User: The target is a nuclear transport factor 2 family protein from Pseudomonadota.

Target sequence: MADGFIHPNAWFPADRQSLLDAMEASARAEPDKVFEVMQVVEGGSRVAVLSRLRRPTAGAEYAVVHILRFEAGKLVEMWDVGQEVPKDSPNARGMF

Starting minibinder: MKIVFPNTEANRELLYRLIDQVIEDEGDNFDPDVEVKSIERKDGKITATLEFLAIFDLHEALEKVPGVPYDLLAAVIGGHQALQ

Model: All structures and outcomes here are computed predictions about the interface, not measurements.

User: Binder D71 grazes target V37 and V40. Does D to T at position 71 improve complementarity?

Model: No, predicted binding worsens, so the start remains the working design. Threonine rests against V37, but its branched side chain may suit the binder's helix poorly.

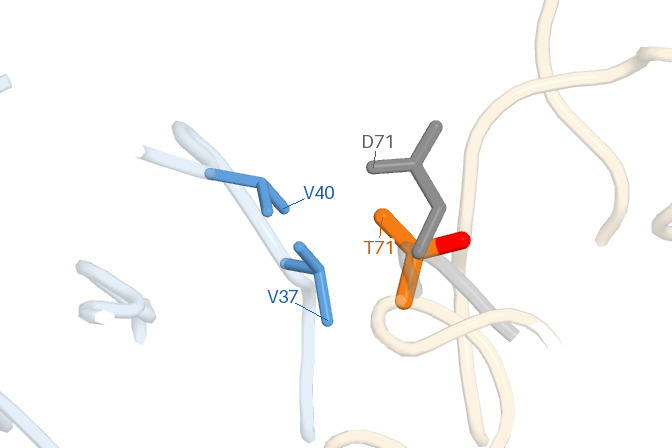
D to T at position 71 near V37 and V40, with the old side chain gray, the new one orange and target residues blue. The close-ups each come from a single predicted structure, whose polar contacts are dashed; the text follows the consensus of the predictions, so the two can differ.

User: Binder I3, on the first strand, brushes target F35. Where does I to V at position 3 land relative to the working design?

Model: Below it, in the predictions. Valine brushes F35 too, so the missing carbon may matter within the binder's own fold.

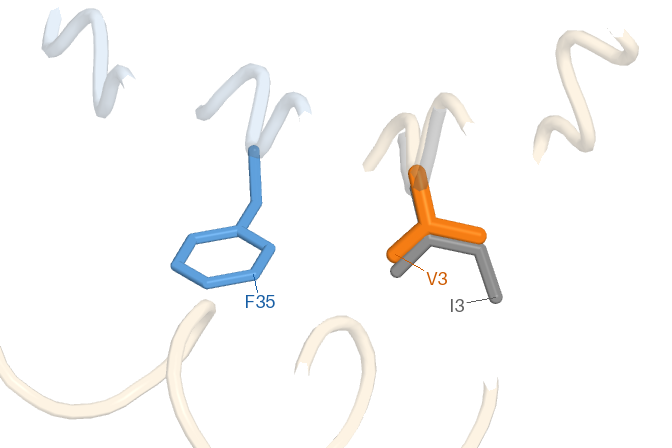
I to V at position 3, beside target F35.

User: Binder M1 makes a backbone hydrogen bond with target P31 and lies against K33. Do M to Q at position 1 and D to I at position 71 together reduce affinity?

Model: Yes, predicted affinity drops sharply. No reliable bound arrangement emerges, and neither swap can be singled out.

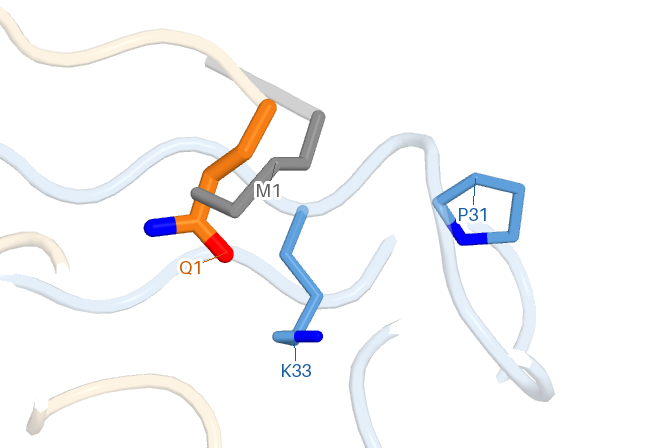
M to Q at position 1, with target P31 and K33.

User: Binder K2 pairs its backbone with target K33 and F35 and leans on V34. Does K to R at position 2 help or hurt?

Model: It hurts predicted binding badly. Arginine keeps the charge and those contacts, which leaves the loss unexplained.

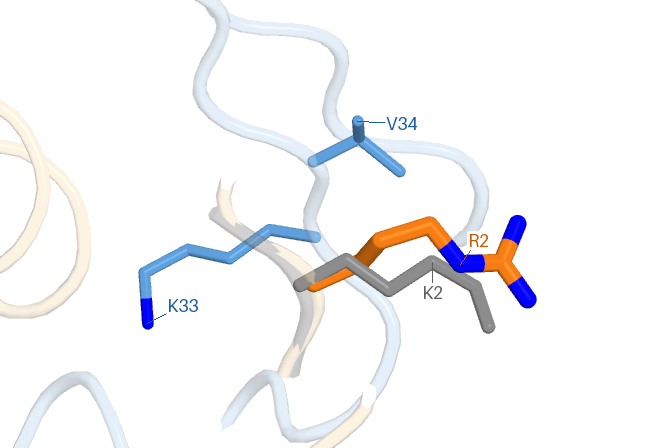
K to R at position 2, with target K33 and V34.

User: Binder A75, in the third helix, skims target F35 and V37. Give me a call on A to M at position 75: keep, cut, or indifferent?

Model: Cut; modelled binding is far worse. Methionine presses on V37, while binder D71 sits close to the like-charged target E42. The longer side chain may nudge the helix out of place.

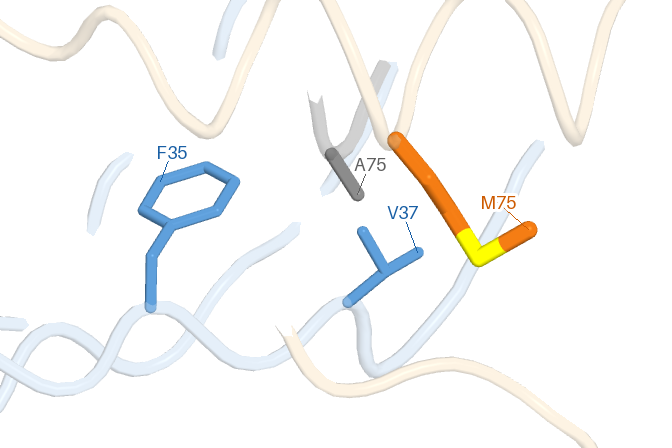
A to M at position 75, near target F35 and V37.

User: Back to binder I3 and its light touch on target F35. Is I to A at position 3 expected to keep, gain or lose binding?

Model: It is likely to lose a great deal, though alanine still grazes F35. The loss grows as the side chain shrinks, suggesting that isoleucine supports the strand from inside the binder.

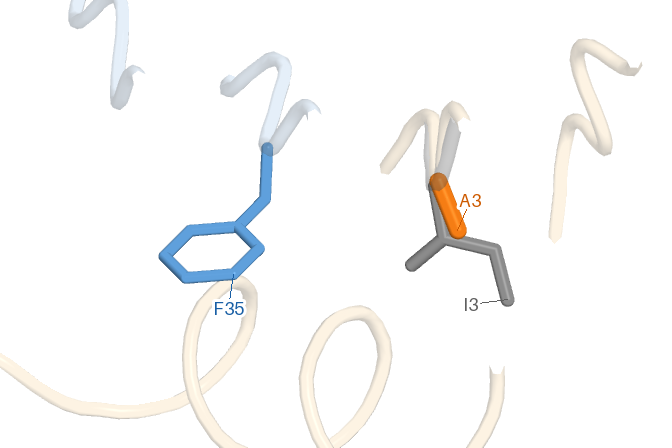
I to A at position 3, beside target F35.

User: Binder K45 forms a salt bridge with target E36. Binder Q81 hydrogen-bonds to target H66 and D80, makes backbone bonds with S26 and K33, and touches F35 and L53. Do K to R at position 45 and Q to K at position 81 improve complementarity?

Model: No, computed binding worsens. Arginine keeps the E36 bridge, and lysine forms one with D80 but gives up glutamine's other contacts. That trade may be the cost, though the swaps aren't separated.

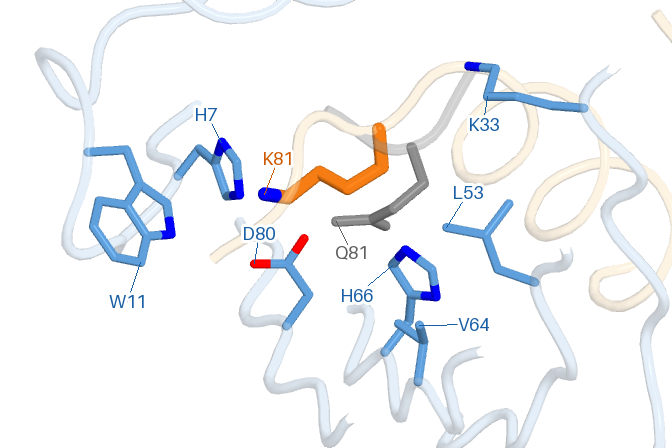
Q to K at position 81, among target residues including K33, L53, H66 and D80.

User: Binder Y70 rests on target E42, V47 and F70. Where does Y to E at position 70 land?

Model: Far below the working design, with no dependable predicted placement. Glutamate probably repels E42 and covers the nonpolar V47 and F70 poorly.

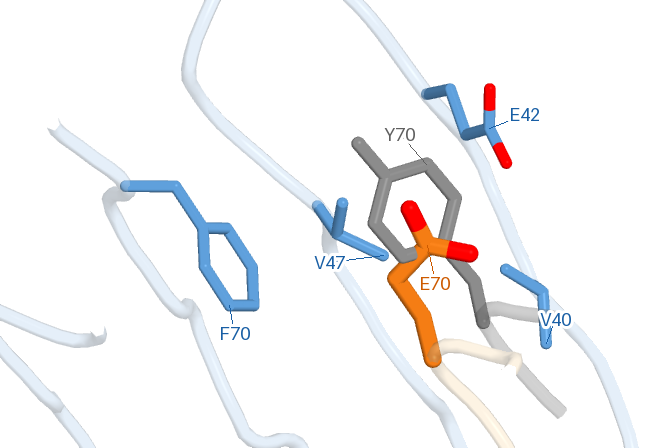
Y to E at position 70, near target E42, V47 and F70.

User: Does A to V at position 75, where alanine skims target F35 and V37, reduce affinity?

Model: Yes, predicted affinity falls. Valine finds no stable contact, and binder Q81 loses its hydrogen bonds to target H66 and D80. As with methionine, added bulk may disturb how the helix sits.

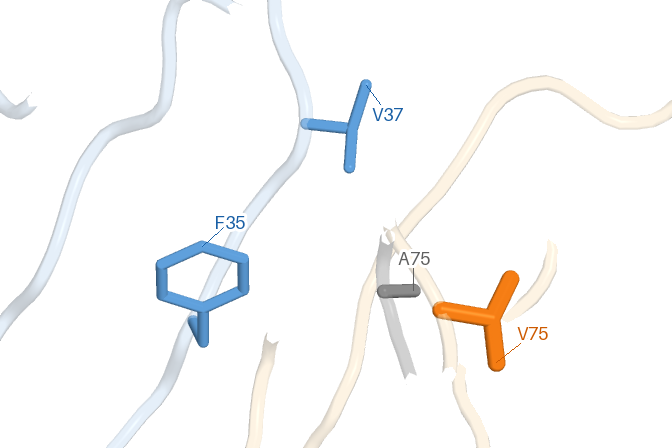
A to V at position 75, near target F35 and V37.

User: Binder H59, in the second helix, touches target M23, and Y70 sits on target E42, V47 and F70. Do H to F at position 59 and Y to H at position 70 help or hurt?

Model: They help predicted binding, and both enter the working design. Phenylalanine reaches target M1 and L20 as well as M23, plausibly suiting that greasy patch. Histidine keeps tyrosine's contacts and adds a hydrogen bond to E42. Either or both could be responsible.

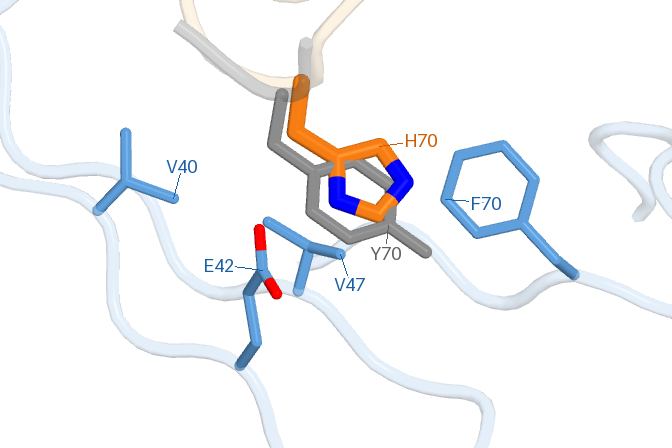
Y to H at position 70, near target E42, V47 and F70.

User: Binder K2 still touches target K33, V34 and F35. On this new background, is K to R at position 2 a keep, a cut, or indifferent?

Model: Cut; predicted binding again falls steeply. Arginine retains those contacts. Binder M1 slips off target A27, but the cause of so large a loss is unclear.

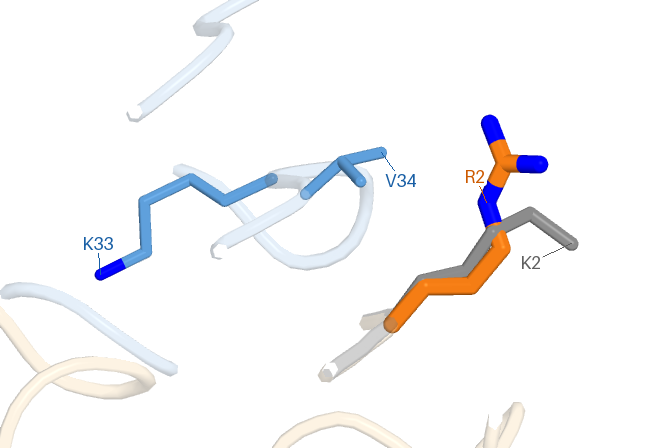
K to R at position 2, beside target K33 and V34.

User: Binder A74 sits on target V49, and A75 skims F35 and V37. Should A to L at position 74 with A to S at position 75 keep, gain or lose binding?

Model: The pair is expected to lose heavily. Leucine extends to target H66 and L68, serine touches as lightly as alanine, and binder H70 no longer nestles against target E42. Crowding by leucine is plausible, but serine may contribute.

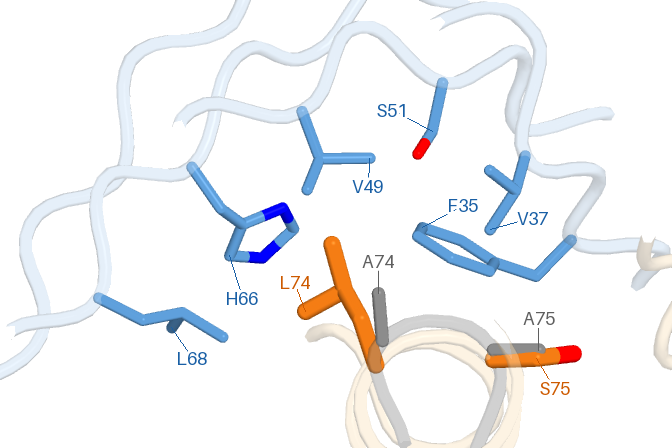
A to L at position 74 and A to S at position 75, near target F35, V37, V49, H66 and L68.

User: Binder F59 covers target M1, L20 and M23, and binder L83 meets target L53 and Y62. Do F to L at position 59 and L to E at position 83 improve complementarity?

Model: No, modelled binding worsens. Leucine hardly reaches the ring's former partners, and glutamate lies against target W11 and F12 instead. Both swaps plausibly weaken nonpolar packing.

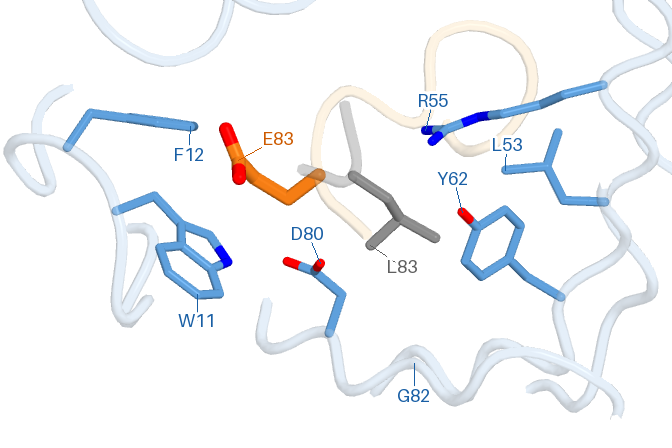
L to E at position 83, among target residues including W11, F12, L53 and Y62.

User: Binder L53 now only grazes target E24 and R28, and binder G79 brushes K33 and F35. Where do L to Y at position 53 and G to V at position 79 land together?

Model: Below the working design, as predicted binding goes. Tyrosine hydrogen-bonds to R28, while valine touches F35 and makes a backbone bond with K33. These added contacts don't account for the decline.

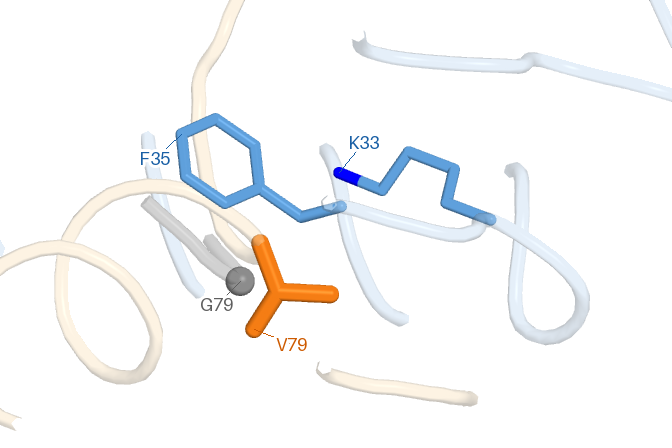
G to V at position 79, with target K33 and F35.

User: Does D to S at position 71, where aspartate grazes target V37 and V40, reduce affinity?

Model: No, predicted affinity is about the same, and the working design keeps aspartate. Serine touches both just as lightly. The charge seems dispensable, so threonine's trouble may have been its branching.

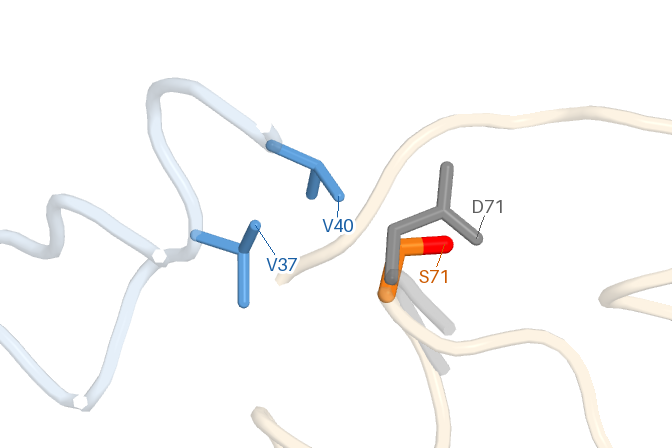
D to S at position 71, near target V37 and V40.

User: Binder M1 touches target A27 and K33 and bonds to P31. Binder E63 bridges to target R16, touches the target's own M1 and hydrogen-bonds to its backbone. Do M to Y at position 1 and E to I at position 63 help or hurt?

Model: They hurt predicted binding greatly. Tyrosine keeps P31 and K33 but leaves A27. Isoleucine still touches target M1 but loses both polar links, and binder E60 takes over the R16 bridge. Either swap could be costly.

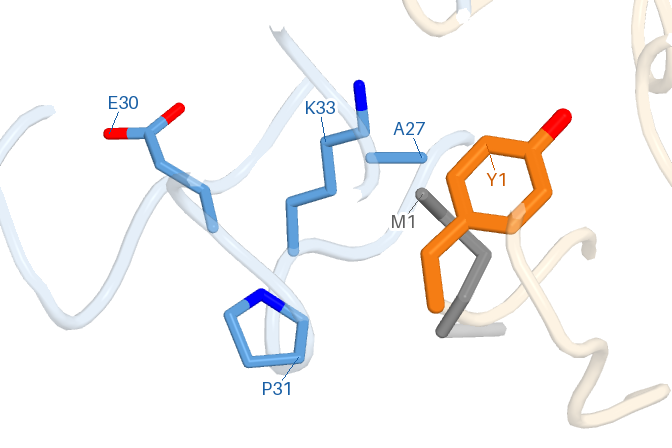
M to Y at position 1, near target A27, P31 and K33.

User: Binder F52, in the second helix, lies on target A27, R28 and P31. What's the call on F to M at position 52?

Model: Keep; predicted binding improves, so it joins the working design. The binder shifts and methionine settles on target M23 and E24. Binder F56 trades target E24 for R16 and L19, and binder F59 leaves target M1 and reaches W11. The flexible side chain may let the helix seat better.

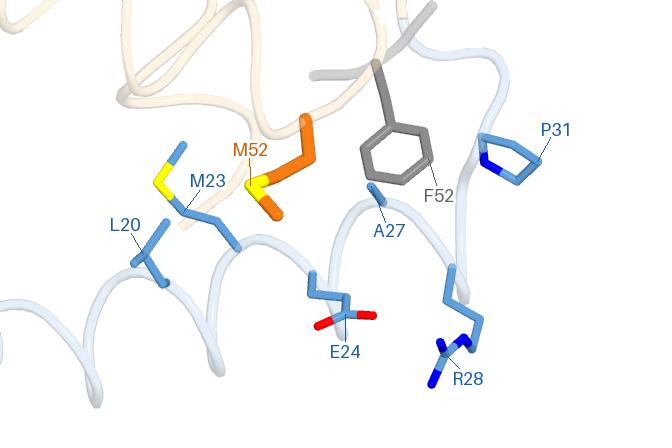
F to M at position 52, near target M23, E24, A27, R28 and P31.

User: Which design comes out best overall?

Model: This one, carrying M52, F59 and H70. It is predicted to bind far better than the start, with a confidently modelled interface.

Final sequence: MKIVFPNTEANRELLYRLIDQVIEDEGDNFDPDVEVKSIERKDGKITATLEMLAIFDLFEALEKVPGVPHDLLAAVIGGHQALQ

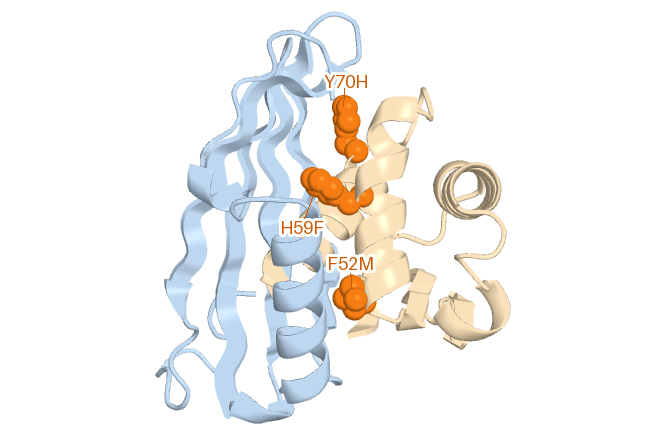
The final complex, with the target pale blue, the binder pale orange and changed side chains as orange spheres.

User: What does this target want from a binder?

Model: The predictions favor a strand whose M1, K2 and V4 make backbone bonds along target P31 to V37, apparently supported by isoleucine at 3. Binder K45 and E60 supply opposite charges to target E36 and R16.

On the second helix, they favor flexible methionine at 52 and aromatic rings at 56 and 59, covering target W11, L19, L20 and M23. On the third, they favor a hydrogen-bonding ring at 70 beside target E42, nonpolar L73 and I77 against target F70 and M78, small alanines at 74 and 75, glutamine at 81 for target H66, and leucine at 83 against target M23 and A27. Several of these preferences rest only on paired swaps or modelled contacts.

They argue against arginine at 2, smaller side chains at 3, glutamate at 70, branching at 71 and bulk at 75.